Antibody Fv design against a bacterial DUF507 family protein

The target is a bacterial protein of the DUF507 family, or possibly one domain of it.

Target sequence: MDSIKDIVLDIFRRYAYGAPEDIIDRIERTAGLELDAVTPENAEPFLEAVRVELSAVMEGWKATFVTGVLRQLINKRINV

Starting Fv: VH: EVQLQQSGAELVRAGSSVKMSCKASGYTFTDYAMNWVKQRPGQGLEWIGYIDPEDGDTKYNEKFKGKTTLTVDKSSSTAYMQLRSLTSEDSAVYFCARGLDAENPFLAAYWGQGTTLTVSS VL: DISMTQGTSSLSARLGDRVTISCRASQDVEGFLNWYQQKPDGTVSLLIYYTRLLNSGVPSRFSGSGSGTDYSLTISTLEQEDIATYFCQQISEETTTFGGGTKLEIK

In silico complex, binder last:
Amino acid sequence: MDSIKDIVLDIFRRYAYGAPEDIIDRIERTAGLELDAVTPENAEPFLEAVRVELSAVMEGWKATFVTGVLRQLINKRINV
Amino acid sequence: EVQLQQSGAELVRAGSSVKMSCKASGYTFTDYAMNWVKQRPGQGLEWIGYIDPEDGDTKYNEKFKGKTTLTVDKSSSTAYMQLRSLTSEDSAVYFCARGLDAENPFLAAYWGQGTTLTVSS
Amino acid sequence: DISMTQGTSSLSARLGDRVTISCRASQDVEGFLNWYQQKPDGTVSLLIYYTRLLNSGVPSRFSGSGSGTDYSLTISTLEQEDIATYFCQQISEETTTFGGGTKLEIK
């Protein structure tokens, strides 16, 4: 199963960003936590930061869809 | 457990209308979009449209506009699909399918058993 | 609308075989590609979403891959219960469309 960081990197690489690690750093700074530390209890700042970054490179409904995929992954990993 | 129970098979004459149902249980009906999908015998799947049960807002595949009306009854947690001006091309199995979650309405995670419609001349 | 083509409508394989089912989109669907299984009794279930993510309860012998316009579903070791028709679905635009299906049979 891919990590959440890997999925986010794959998405931003597809949109021809030159420095996807800079985007990850921005998400972590905005959310106030590292991607590897995300849990269902602290996920909302992370998901919002991801949604904002995705909205800069895709249509809003697609950003919502991808954010929903990430929410499902966060919930499954904790509840399993 | 999420369950979608569809109404029974229908045999109808060409030119008439039919209304079939999809009763939902095991979740909060108004929180999730309900999709409808057509499958002609031996063929693939066609998305008809969806309805948001909270406000009744609909989105249709352009191919099915004018043919199809989607509605809901919140009090019975039931979605309905009406097909009008039936022809033999409307003979198919029709599925209702709930999206995975509010953010993923087109991911049809839960499917009804299907309703078979046969249109006779 | 984005059309989805499954070039093989029927595929025969032996138990234990590695099976790959292909799906091609008429334009880039950006990984917004899902796979469904329809059993012979008509029961439909979601297998894979977003190209490669397994839905809950789906056996790990199923995997998905692809990008752009070309996607694949792979069953690493075919089992009797995998006899079904498999459909791809794009959700890259607001009108979602499905492929024509690939019927998988045991020979």

The site is almost all helical, with I7, I11, R14 and Y15 near the N terminus, a later stretch from W61 to K76, and D2 in a loop. Binder residues are marked HC (heavy chain) or LC (light chain) and numbered sequentially along each chain; unmarked residues are the target's. All structures and binding changes here are computational predictions, not observations. Each mutant is made from, and compared with, the best design so far.

Mutant 1. With LC F32L, I91V and S92N, the binder is predicted to be far looser than the starting design. Originally, LC F32 lies against K62, F65 and V66, LC I91 touches F65, and LC S92 has a backbone hydrogen bond with K62. The mutant cannot be placed reliably. Shrinking two side chains around F65 may undermine the packing, but the three mutations cannot be judged separately.

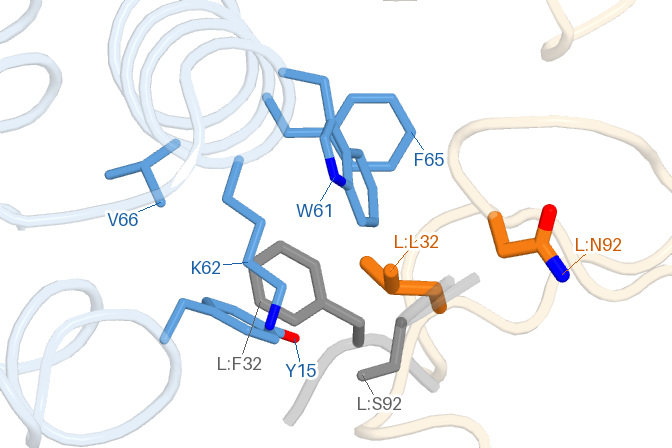
LC F32L and S92N near W61, K62, F65 and V66, with old side chains in gray, new ones in orange and target residues in blue. Each close-up shows one of several predicted models, with close polar atoms joined by dashes; a bond that most other predictions lack is treated as absent in the text.

Mutant 2. LC Y49P, R52I and N55R leave the modelled hold on the target much looser. Framework residue LC Y49 rests on V69, LC R52 forms salt bridges with D2 and D10, and LC N55 grazes K76. No dependable pose emerges. Isoleucine cannot pair with the acids, and proline may distort the backbone leading into CDR-L2.

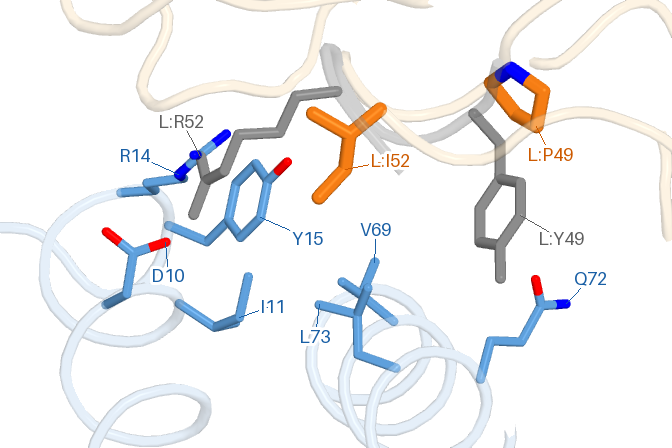
LC R52I and Y49P, with D10, I11, V69 and Q72.

Mutant 3. HC L100K and D101G with LC D28N are predicted to hinder binding severely. In CDR-H3, HC L100 leans on Q72 and HC D101 hydrogen-bonds to it, while LC D28 pairs with R14. The new arrangement is uncertain. Lost pairing, a more flexible loop or an added positive charge could each contribute.

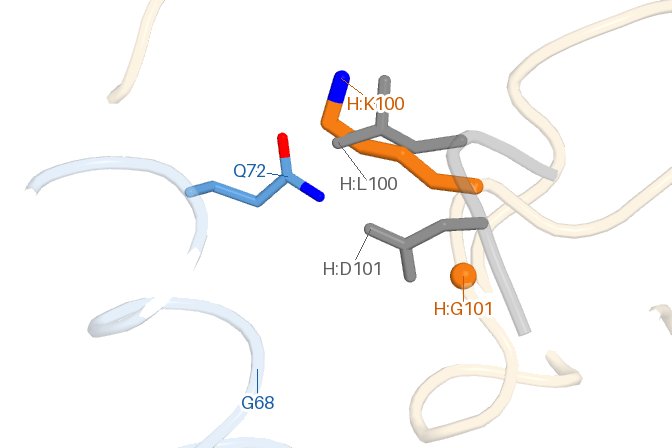
HC L100K and D101G beside G68 and Q72.

Mutant 4. Where LC F32Y, L53I and N55E are made, computed affinity falls sharply. LC L53 only brushes V69 and L73, and LC N55 is marginal too, whereas LC F32 nestles against K62, F65 and V66. A hydroxyl may fit poorly in that largely nonpolar spot, though without a credible pose this remains a guess.

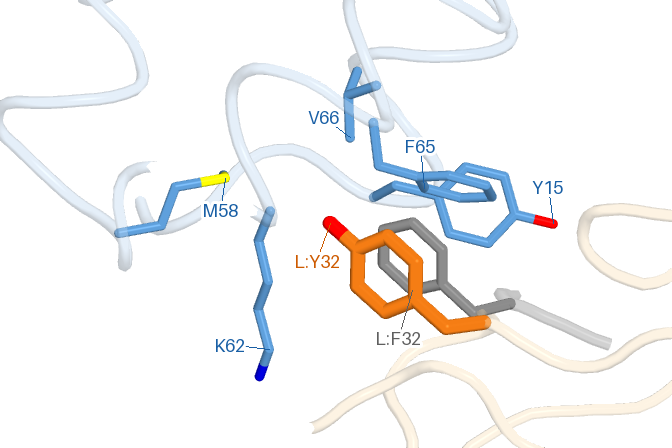
LC F32Y among Y15, M58, K62, F65 and V66.

Mutant 5. When HC D55K, HC D101Q and LC I91V are introduced, the predicted complex is tighter. HC Q101 keeps the hydrogen bond to Q72, and its longer, neutral side chain also lies against R71. LC V91 still reaches F65, and HC position 55 in CDR-H2 has no lasting contact either way. Packing also appears between HC E103 and R71, and between LC Y50 and V69. No single mutation can take the credit, and all three carry forward.

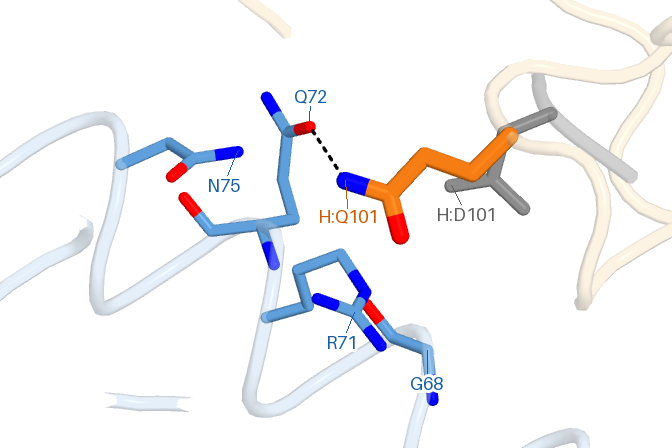
HC D101Q with G68, R71, Q72 and N75.

Mutant 6. With HC Q101S, the binder is likely on par with the best design so far, by prediction. Serine gives up the R71 packing and the Q72 hydrogen bond, barely reaching Q72, while LC Y50 picks up V66. The glutamine's contacts therefore seem dispensable, or are offset elsewhere. HC Q101 stays.

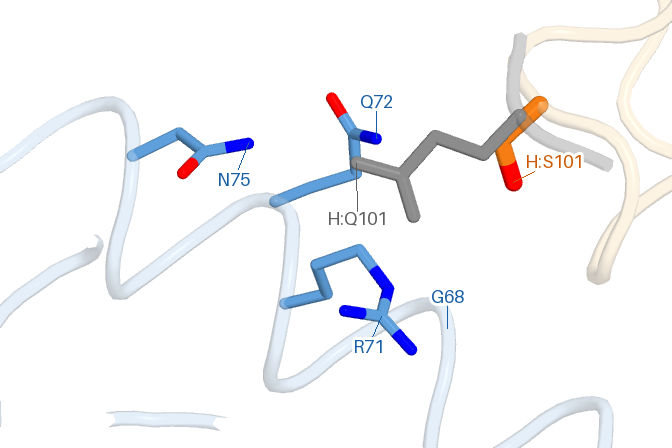
HC Q101S with G68, R71, Q72 and N75.

Mutant 7. HC L100W and LC E93P leave the computed hold about as it was. Tryptophan rests on Q72 just as leucine does. In CDR-L3, proline settles against W61, which the glutamate only skims, and LC F32 also reaches W61. However, LC E94 loses its packing on W61, LC E30 on Y15, and HC E103 on R71. Gains and losses may cancel, and neither mutation is kept.

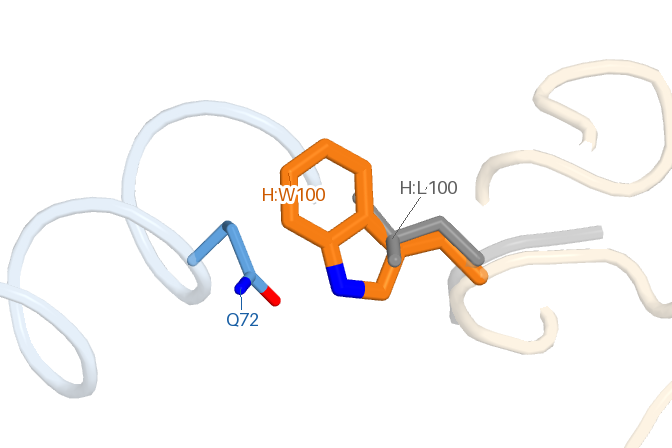
HC L100W next to Q72.

Mutant 8. HC F106Q is predicted to help binding. The phenylalanine has no steady contact with the target, and the glutamine only grazes W61. Nearby, HC N104 gains a hydrogen bond to the F65 backbone, while HC E103 stops packing against R71. The benefit is plausibly indirect, with CDR-H3 settling differently once the ring is gone. This becomes the best design so far.

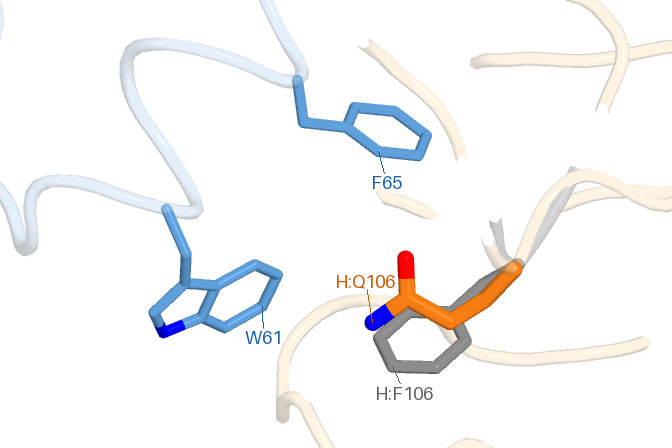
HC F106Q near W61 and F65.

Mutant 9. With LC F32W and R52H, predicted affinity drops steeply. The packing of LC F32 on K62, F65 and V66 and the salt bridge from LC R52 to D2 are both at stake, and the mutant has no trustworthy pose. Tryptophan may be too bulky, and histidine, shorter and mostly neutral, is a poor substitute for arginine.

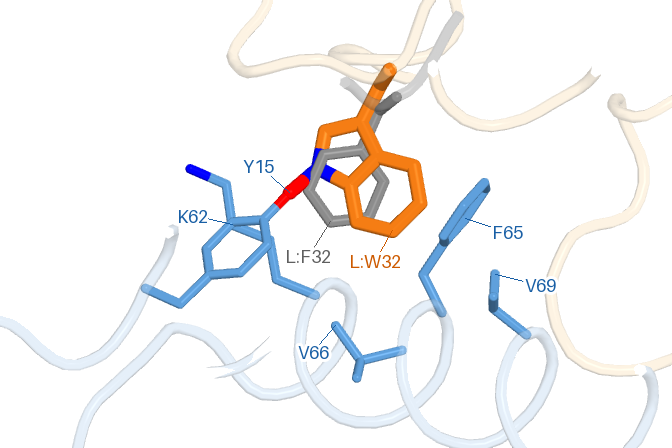
LC F32W among Y15, K62, F65, V66 and V69.

Mutant 10. When HC N104R and LC L54F are introduced, the modelled complex is far weaker. HC N104 fits against F65 and G68 and bonds to the F65 backbone, while LC L54 has a backbone hydrogen bond with K76. The mutant's placement is unresolved. Glycine lets a partner come very close to the helix, so a long arginine may not fit here, although LC F54 could also be responsible.

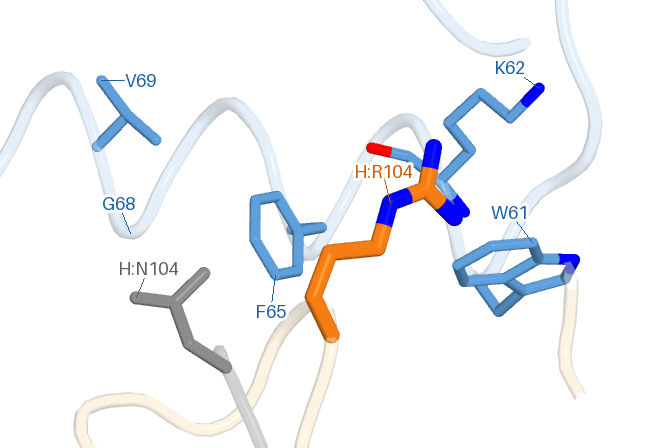
HC N104R laid onto the earlier design's pose, with W61, F65, G68 and V69.

Mutant 11. With LC Y49R and Y50N, the binder is expected to be much looser than the best design so far. Both tyrosines cover V69, and LC Y49 also meets Q72. No convincing pose is found. Replacing both rings with polar groups probably leaves the valine without a nonpolar partner.

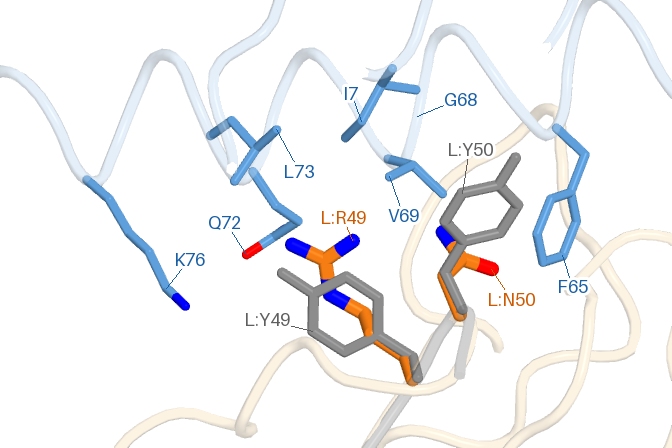
LC Y50N and Y49R laid onto the earlier design's pose, with F65, V69, Q72 and L73.

Mutant 12. LC E30K and F32A loosen the predicted hold greatly. In CDR-L1, lysine still packs against Y15 and hydrogen-bonds with it, now through backbone, but the glutamate's salt bridge to K62 is gone. Alanine touches F65 without reaching K62 or V66. The binder shifts: LC Y49 gains a hydrogen bond to Q72, but HC L100, N104 and L107 lose their packing on Q72, G68 and F65, respectively. Charge reversal and lost bulk may together unseat even CDR-H3.

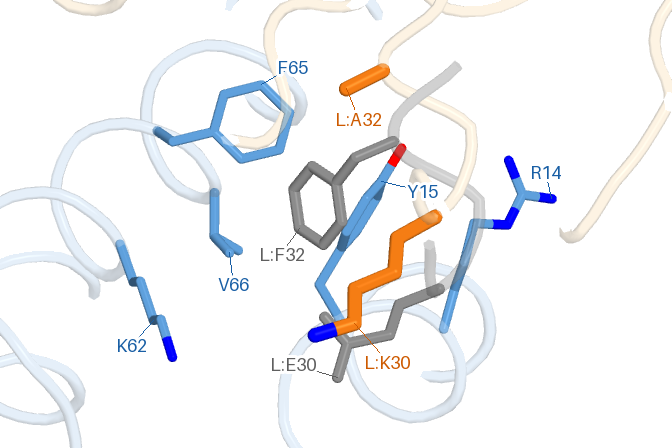
LC E30K and F32A with R14, Y15, K62, F65 and V66.

Mutant 13. LC R52D is predicted to hinder binding. Arginine pairs with D2, whereas aspartate pairs with R14. HC E103 gains packing on R71 and LC F32 on Y15, but hydrogen bonds from LC E30 to Y15 and LC S92 to K62 disappear, as does the LC Y49 contact with Q72. The substitute salt bridge apparently comes at the expense of the surrounding light-chain fit.

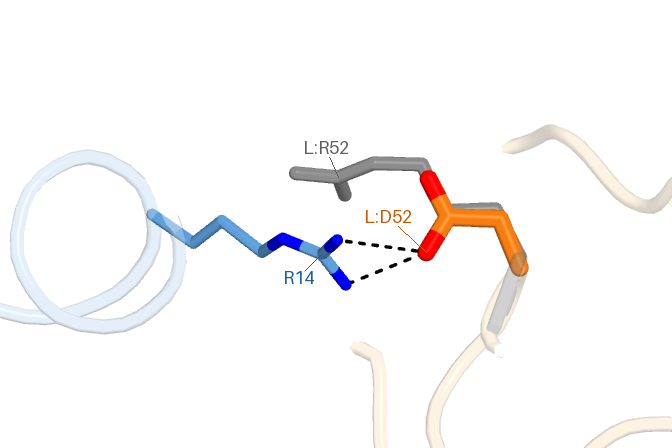
LC R52D with R14, the old binder laid onto the new pose.

Mutant 14. Where LC Y49I and L54D are made, computed affinity climbs. Isoleucine only brushes V69, where tyrosine packs on both V69 and Q72. LC D54 preserves the backbone hydrogen bond with K76, and LC V91 gains contact with W61. An acid near K76 may be favorable, but no salt bridge appears, and the contacts do not fully explain the gain. Both mutations carry forward.

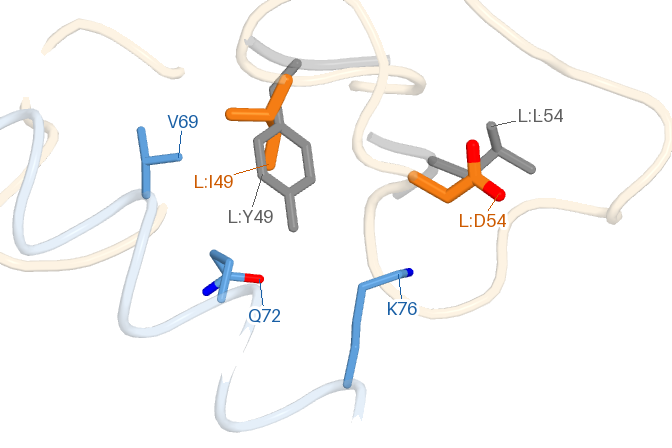
LC Y49I and L54D beside V69, Q72 and K76.

Mutant 15. When HC E103I, LC F32L and LC E94P are introduced, the predicted complex is much weaker. HC E103 lies over T64 and G68 and forms a salt bridge with R71, LC F32 covers K62, F65 and V66, and LC E94 rests on W61. The mutant cannot be positioned with confidence. Losing both the charge pair and the aromatic ring is a plausible cause.

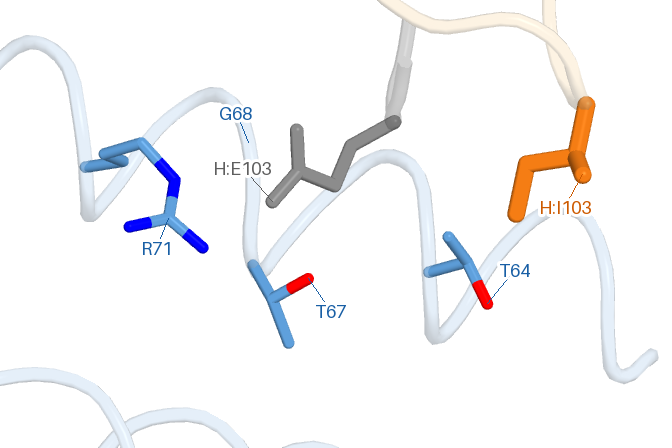
HC E103I laid onto the earlier design's pose, with T64, T67, G68 and R71.

Mutant 16. With HC E103Q, the binder is predicted to be looser than the best design so far. Glutamine retains T64 but loses G68 and the R71 salt bridge. HC Q101 also loses its hydrogen bond to the G68 backbone, and LC V91 leaves W61. LC Y50 moves from V69 to V66, while LC I49 gains V69 and LC F32 gains M58. Because glutamine is nearly the same shape as glutamate, the charge is probably what matters.

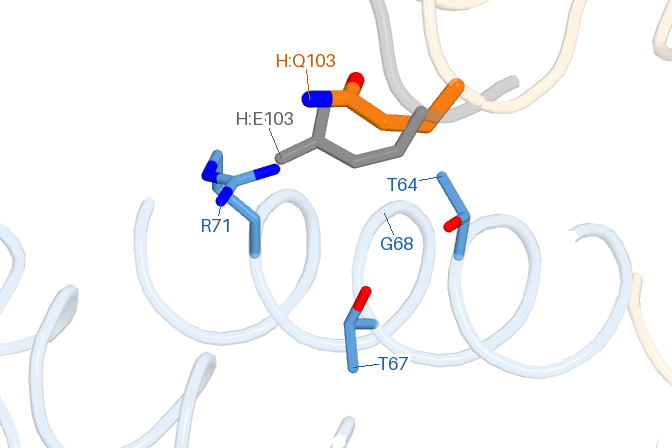
HC E103Q with T64, T67, G68 and R71.

The best design overall is mutant 14, carrying HC D55K, D101Q and F106Q and LC Y49I, L54D and I91V. It is predicted to bind far better than the start, with moderate confidence in the modelled interface.

Final Fv: VH: EVQLQQSGAELVRAGSSVKMSCKASGYTFTDYAMNWVKQRPGQGLEWIGYIDPEKGDTKYNEKFKGKTTLTVDKSSSTAYMQLRSLTSEDSAVYFCARGLQAENPQLAAYWGQGTTLTVSS VL: DISMTQGTSSLSARLGDRVTISCRASQDVEGFLNWYQQKPDGTVSLLIIYTRLDNSGVPSRFSGSGSGTDYSLTISTLEQEDIATYFCQQVSEETTTFGGGTKLEIK

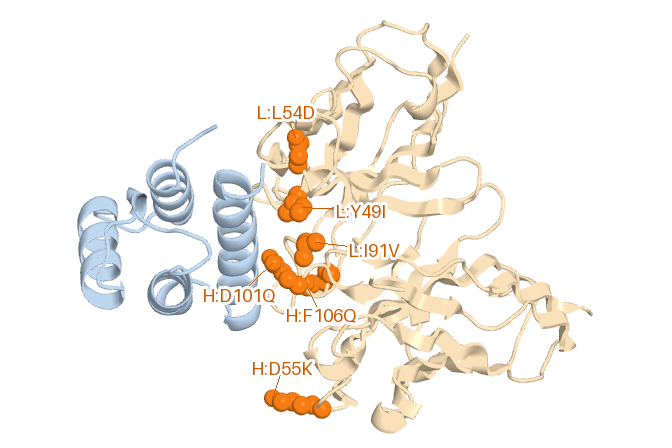
The whole final complex, with the target pale blue, the binder pale orange and side chains that differ from the start as orange spheres.

The predictions favor a binder with a nonpolar center over W61, F65, V66 and V69, supplied by LC F32, Y50 and V91 and HC L107. Phenylalanine is the safest choice at LC 32: every mutant replacing it fares far worse, though each has other changes too. A compact polar residue at HC 104 appears to suit the F65 backbone and G68, with glutamine preferred to phenylalanine at nearby HC 106.

Around that center, the predictions favor matched charges: glutamate at HC 103 for R71, arginine at LC 52 for D2 and, on less direct evidence, glutamate at LC 30 for K62. The Q72 edge is more tolerant, accepting glutamine or serine at HC 101 and apparently leucine or tryptophan at HC 100. Isoleucine at LC 49 and aspartate at LC 54 are favored as a pair. The changes to avoid are neutralizing or reversing the matched charges, crowding G68, and making LC 49 and 50 both polar over V69.